Researcher: A tyrosine flanked by acidic residues stands out at this site on the target, a bacterial DUF3368 domain-containing protein. The binder is an 80-residue minibinder with three helices.

Target sequence: MSPRLFALDQGFPQPIVQSLSEYLEDEVALRPIAAIDPRLTENMDDWQILLALHHHAEPWDGLITTDSGMLALPRELAVVLQTKLSLVVVLESGHDPVKATGILLAQISGICKRNVPNRGQIWALRTVEKRPEDPWDQLHALAERRGVERAELWEDARLSAEQLAHDPLA

Starting binder: MTKEELKLAFEMLGYKVETMEESILNEDDPEGKKEKLKDLDEKASDFLEYIKIKFRSVFLGEDGEEELEELRRRRRRRRR

Modeller: That tyrosine is target Y23. The structures, and whether each change strengthens or weakens binding, are computed predictions that no measurement has confirmed. Each round starts from the baseline, the best design so far.

Researcher: Round 1 is K16M, in the binder's first helix, where the lysine lies against target G102, L105 and A106. What happens?

Modeller: Predicted binding is much stronger, and K16M enters the baseline. Methionine touches the same residues, while binder F47 and R75 gain hydrogen bonds to target Y23. This patch offers no partner for a charge, so a flexible nonpolar chain probably costs less to bury.

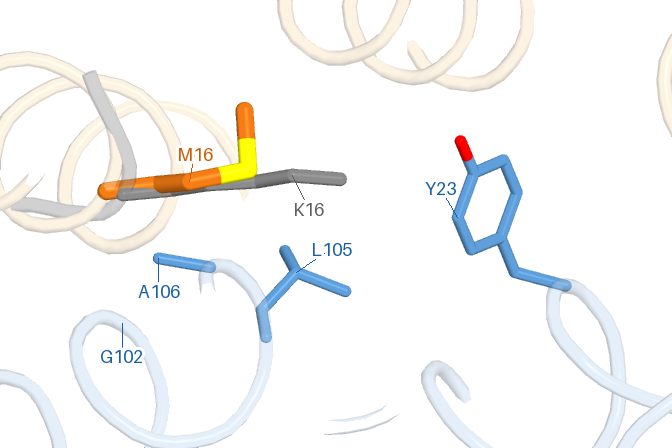
K16M beside target Y23, G102, L105 and A106, with the old side chain gray, the new one orange and target residues blue. In every panel, a dashed line is a polar contact in that particular model; the text counts only contacts that most of the models share.

Researcher: Round 2 combines L8M, Y50F and R75K. L8 touches target I16. Y50 hydrogen-bonds to target E22 and the S19 backbone and leans on Y23. R75 hydrogen-bonds to target Y23 and pairs with E27.

Modeller: The predicted effect is positive, and all three are kept. M8 reaches target V98, and F50 rests on target S19, E22 and Y23 without the hydrogen bonds. K75 still holds the Y23 backbone but loses the salt bridge. The ring at position 50 may matter more than its hydroxyl, though no single replacement can take the credit.

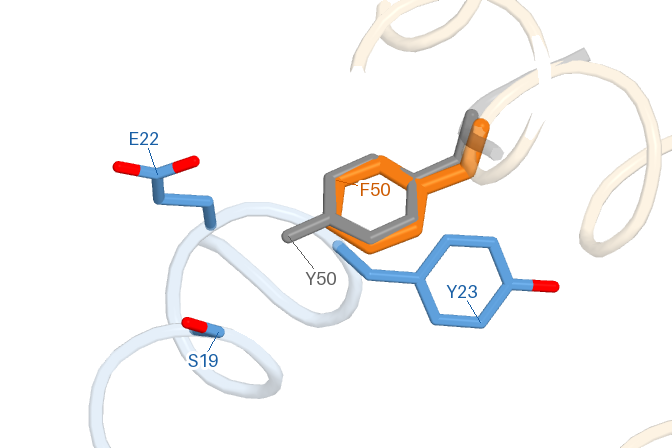
Y50F beside target S19, E22 and Y23.

Researcher: Round 3 makes M12A and M20L. M12 contacts target I16 and T101, and M20 contacts target A106.

Modeller: This is a better predicted binder and becomes the baseline. A12 keeps T101, and binder L20 keeps A106. Binder M8 now reaches target I16, M1 meets target S19, and K43 hydrogen-bonds to the A106 backbone. A smaller residue 12 may let the helix settle, but its effect cannot be separated from the leucine's.

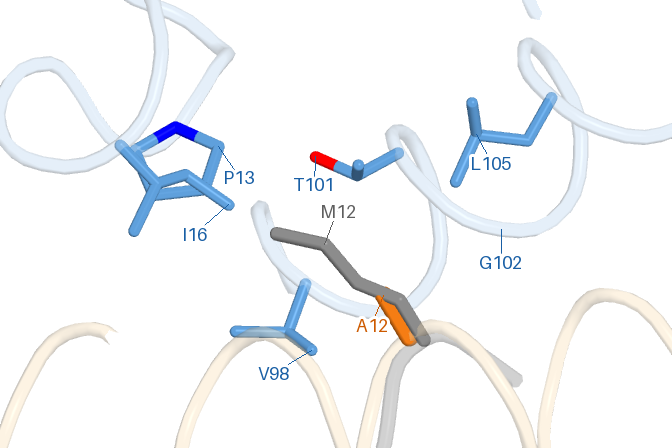
M12A with target I16, V98, T101 and L105.

Researcher: Round 4 has E11Q, S23D and R72M. E11 grazes target V98, S23 grazes target V128 and E129, and R72 forms salt bridges with target E22 and E25.

Modeller: The set is predicted to be harmless, but brings no gain and is not kept. Q11 stays peripheral, D23 sits near the like charge of E129, and M72 rests on target D26. Binder K75 gains a salt bridge to D26, perhaps offsetting those lost.

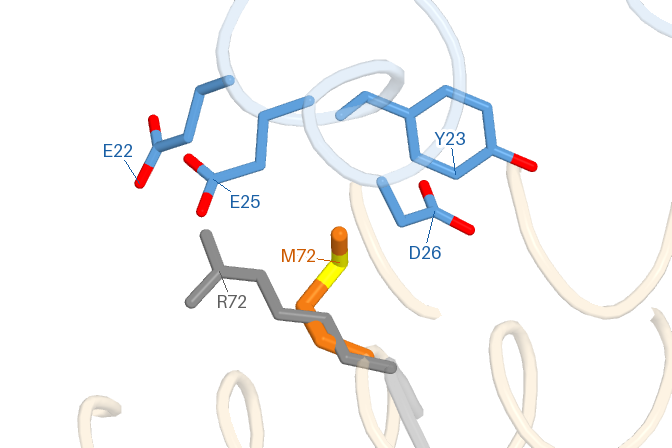
R72M near target E22, Y23, E25 and D26.

Researcher: What about E5Y, K36R and K75L in round 5? E5 lies on target P15 and I16, K36 pairs with target E129, and K75 bonds to the target Y23 backbone.

Modeller: Predicted binding is weaker, so the baseline stands. Y5 retains only P15, R36 has no lasting contact, and L75 touches Y23 without the hydrogen bond. Losing polar links is a plausible cause, though any of the replacements could be responsible.

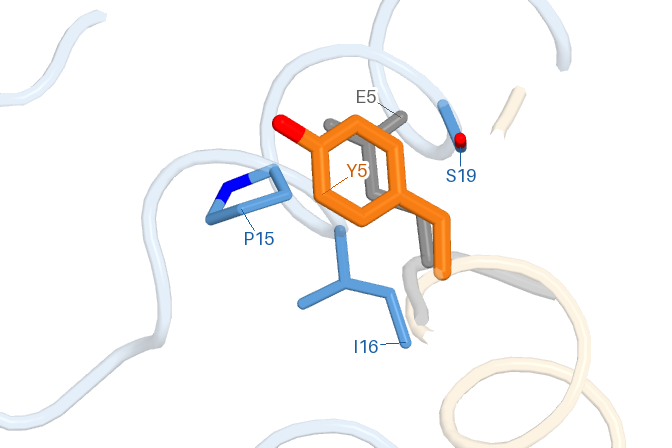
E5Y beside target P15, I16 and S19.

Researcher: Round 6 is E5A, A9L and E70R. Of the old residues, only E5 steadily touches the target, at P15 and I16.

Modeller: Predicted binding is about unchanged, and nothing carries forward. A5 largely lets go, L9 settles against target I16 and S19, and R70 makes no steady contact. The leucine may make up for the packing that position 5 gives away.

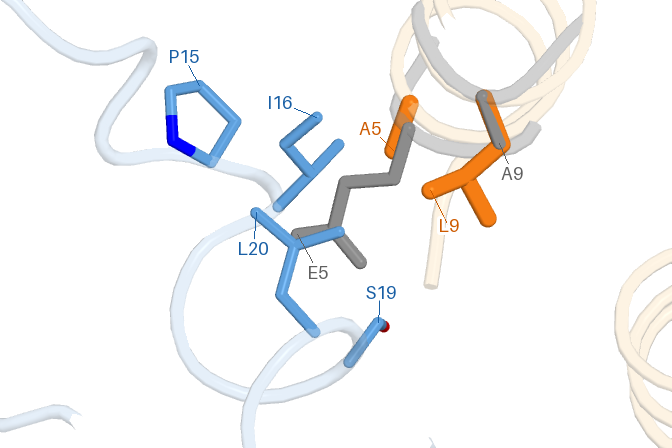
E5A and A9L with target P15, I16, S19 and L20.

Researcher: Round 7 puts A9L, E22D and S23D in the first helix. Binder A9 and E22 have no regular partners, and S23 only brushes target V128 and E129.

Modeller: This is a far poorer predicted binder and is dropped. It has no reliable placement on the target, so contacts cannot explain the loss.

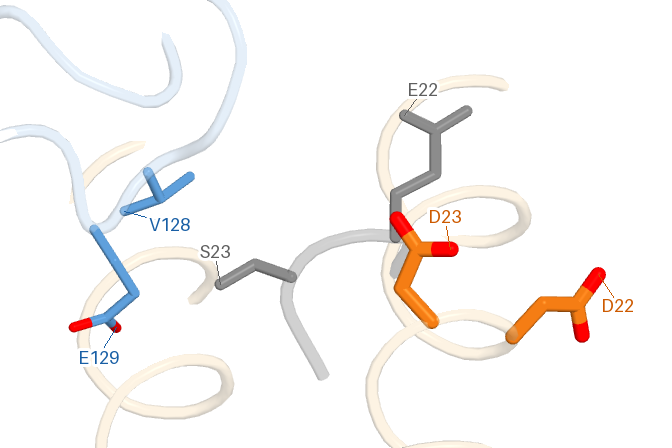
S23D and E22D laid onto the baseline pose, near target V128 and E129.

Researcher: Round 8 uses just A9L and S23D, at those same marginal positions, leaving binder E22 alone.

Modeller: The predicted effect is again strongly negative, with no dependable pose, so the loss does not require E22D. Each replacement is tolerated in other company, in rounds 4 and 6. Perhaps extra bulk at position 9 stops the helix from adjusting to an acid near target E129.

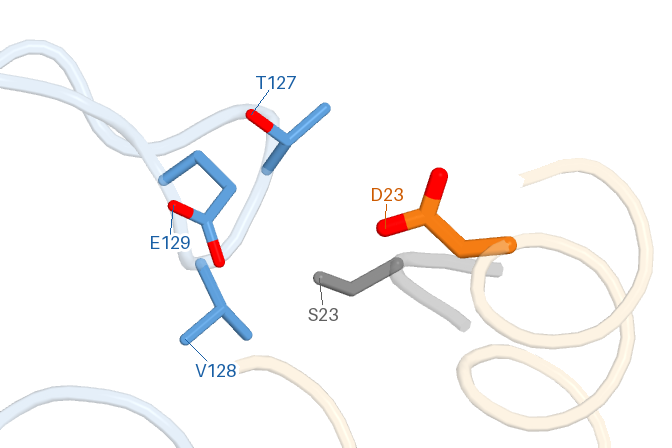
S23D laid onto the baseline pose, near target T127, V128 and E129.

Researcher: Round 9 is T19A alone. The threonine sits against target A106.

Modeller: It is predicted to be harmless, and the baseline stays. A19 only skims target I103, A106 and T127, while binder E22 and N26 pick up target T127 and V128. The threonine's packing appears dispensable.

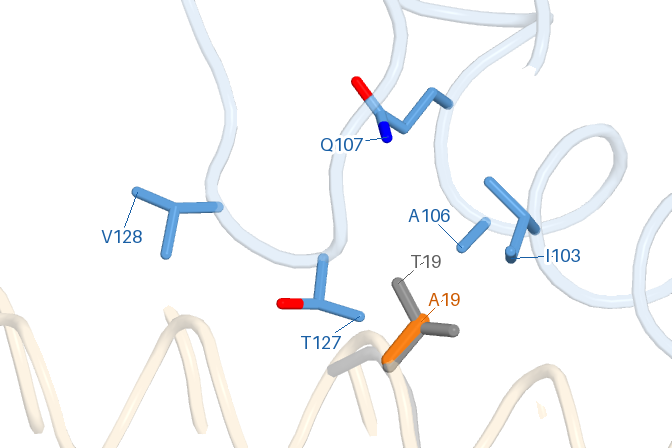
T19A among target I103, A106, Q107, T127 and V128.

Researcher: Round 10 joins A9L, T19A and S23D. Of those old residues, only T19 has a firm contact, with target A106.

Modeller: The combination is expected to hurt badly and is discarded. No trustworthy pose emerges. Trimming residue 19 evidently does not rescue the pairing of L9 with D23.

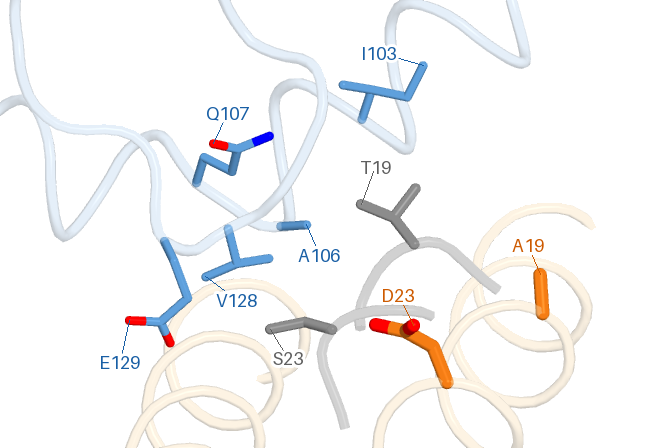
T19A and S23D laid onto the baseline pose, with target I103, A106, V128 and E129.

Researcher: Round 11 takes E11Q and S23D. The old residues lightly touch target V98 and the target's V128 and E129, respectively.

Modeller: The predicted effect is neutral, and neither is adopted. Q11 still grazes V98, and D23 just reaches the loop from target T127 to E129. With A9 in place the aspartate is tolerated, which suggests the large losses come from the combination.

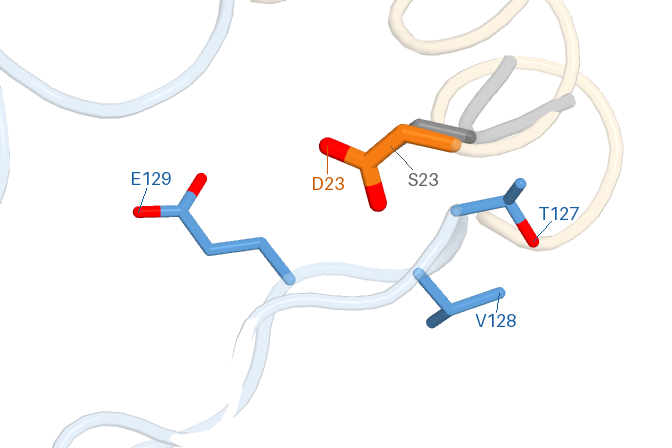
S23D beside target T127, V128 and E129.

Researcher: Round 12 is L68Y, in the third helix, where the leucine makes glancing contact with target E22.

Modeller: It is predicted to be harmful, so leucine stays. Y68 gains a hydrogen bond to target E22, but binder R72 loses its salt bridge there, and binder M1 leaves target S19. Both losses also occur in harmless rounds, so the contacts do not settle the cause. The ring may simply be awkward to accommodate.

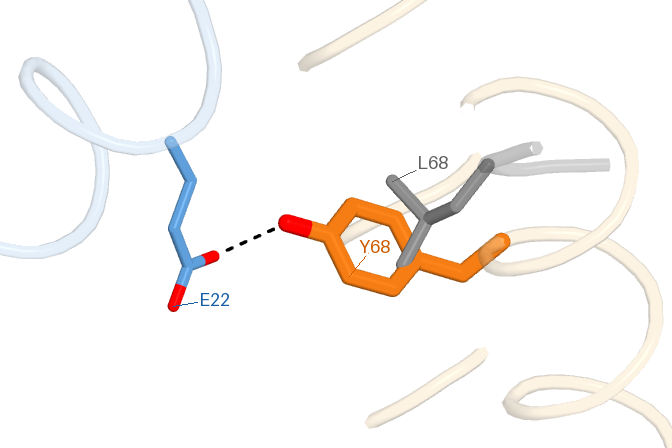
L68Y and target E22, with the old binder laid onto the new pose.

Researcher: Round 13 pairs R72K with R76W. R72 bridges to target E22 and E25, and R76 to target D26.

Modeller: Predicted binding holds about level, leaving the baseline as it is. K72 keeps the E25 bridge, W76 hardly reaches D26, and binder K75 pairs with D26 instead. Neighbouring basic residues seem able to cover for one another.

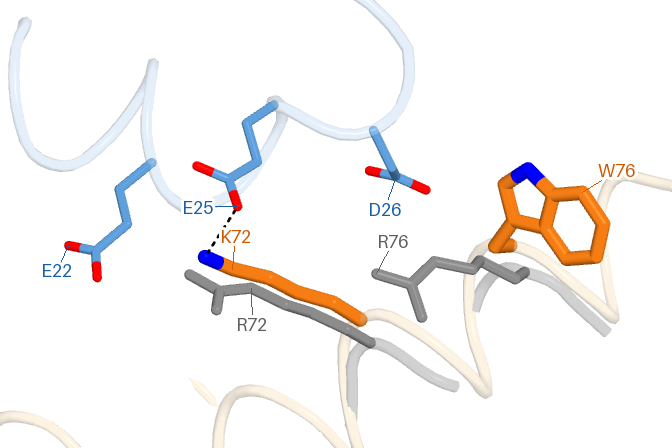
R72K and R76W with target E22, E25 and D26.

Researcher: Round 14 combines S23D, L68Y and R72M. S23 brushes target V128 and E129, L68 brushes target E22, and R72 pairs with target E22 and E25.

Modeller: This is a poorer predicted binder and is set aside. D23 forms a salt bridge with target K130, Y68 hydrogen-bonds to target E22, and M72 lies on E25, while binder R76 loses its bridge to target D26. L68Y is the likeliest cause, since it is expected to hurt on its own.

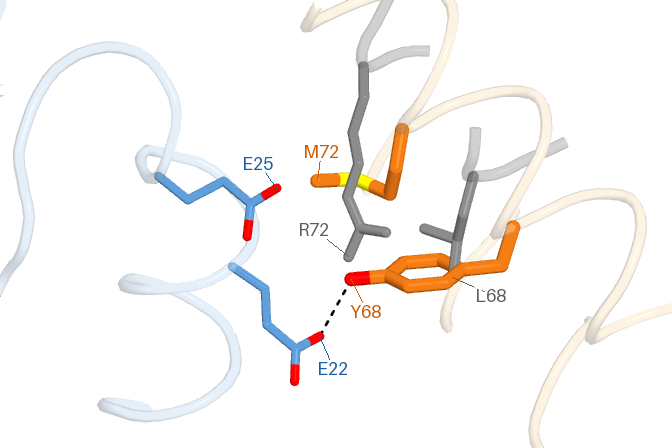
R72M and L68Y near target E22 and E25, with the old binder laid onto the new pose.

Researcher: Round 15 makes A12S, M16W and L20S. Binder A12 touches target T101, M16 covers target G102, L105 and A106, and binder L20 also meets A106.

Modeller: Predicted binding is far weaker, and none is kept. The variant cannot be placed with confidence. Tryptophan may be too large for this close fit, and the serines put polar groups on a largely nonpolar face, but these effects are not separated.

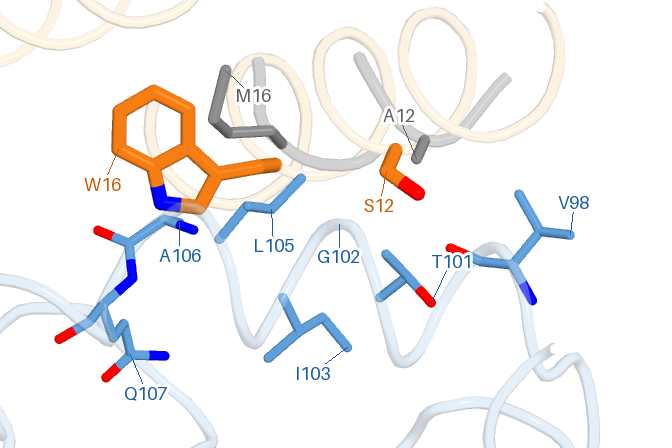
M16W and A12S laid onto the baseline pose, with target T101, G102, L105 and A106.

Researcher: Round 16 is R72Y alone, replacing the arginine that pairs with target E22 and E25.

Modeller: The predicted effect is negative, so arginine remains. Y72 finds no steady partner, and binder K75 loses its hold on target Y23. Lost charge is probably not the whole reason, because methionine is tolerated here in round 4. A rigid ring may disturb how the third helix sits.

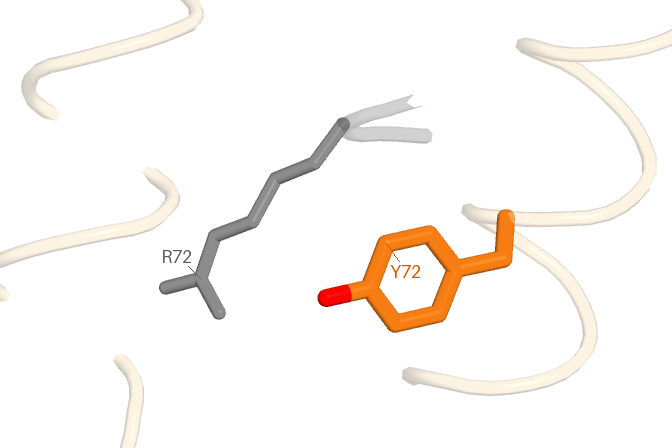
R72Y, with the old binder laid onto the new pose.

Researcher: Round 17 is F47L, in the second helix. The phenylalanine nestles against target L20, Y23 and L105, and its backbone hydrogen-bonds to Y23.

Modeller: The replacement is predicted to be harmless, though it is not adopted. L47 loses target L20 and L105 but keeps the packing and backbone bond with Y23, which may be this position's main job.

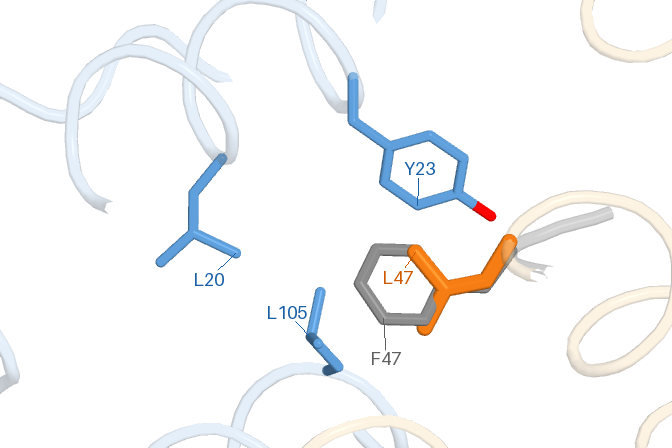
F47L with target L20, Y23 and L105.

Researcher: Round 18 is F50S with R76K. F50 lies on target E22 and Y23, and R76 pairs with target D26.

Modeller: The pair is expected to hurt greatly and is rejected. S50 touches only Y23, and K76 has no stable contact. Binder F47 also loses its bond to Y23, and R72 its bridge to target E25. Since position 76 tolerates tryptophan in round 13, losing the ring at 50 is the likelier cause, though it is not isolated.

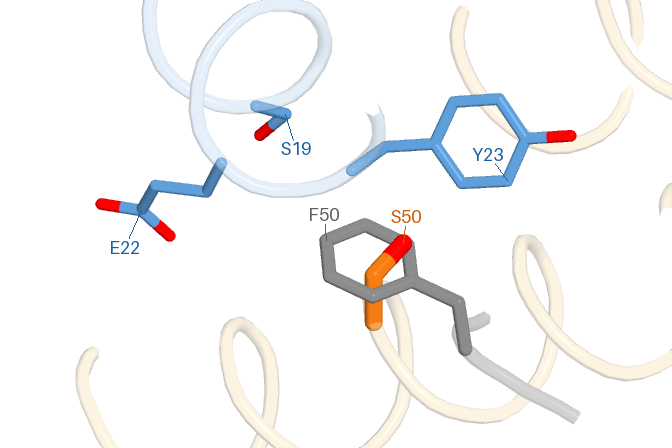
F50S beside target S19, E22 and Y23.

Researcher: Which design is best overall?

Modeller: The baseline from round 3, carrying L8M, M12A, K16M, M20L, Y50F and R75K. Its predicted binding is far stronger than the starting design's, and its interface is modelled with confidence.

Final binder: MTKEELKMAFEALGYMVETLEESILNEDDPEGKKEKLKDLDEKASDFLEFIKIKFRSVFLGEDGEEELEELRRRKRRRRR

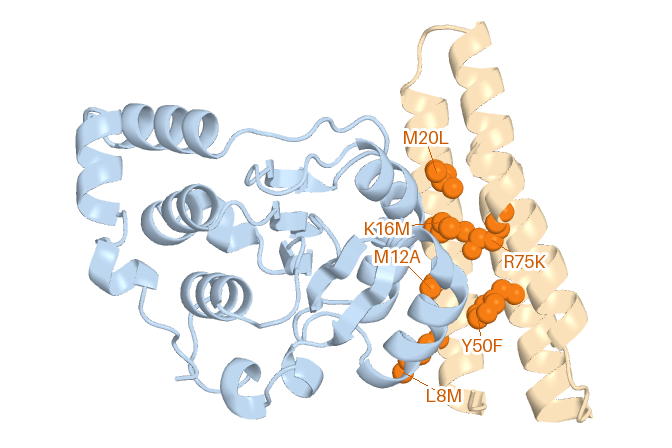
The whole final complex, with the target pale blue, the binder pale orange and side chains that differ from the start as orange spheres.

Researcher: What does this target want from a binder?

Modeller: The predictions favor a nonpolar first-helix face against target T101, G102, L105 and A106. Methionine at binder position 16 has the clearest support, while small A12 and nonpolar M8 and L20 are supported only in groups. Around target Y23, they favor phenylalanine at 50, phenylalanine or leucine at 47, and a lysine at 75 that reaches the target backbone. Binder K54, R72, R76 and R79 complement the target's acidic E22, E25, D26 and E27, although some of those salt bridges can be traded, and binder K36 pairs with target E129.

The predictions argue against lysine at 16, tyrosine at 68 or 72, and L9 together with D23. On less direct evidence, they also disfavor serine at 50, and tryptophan at 16 flanked by serines at 12 and 20.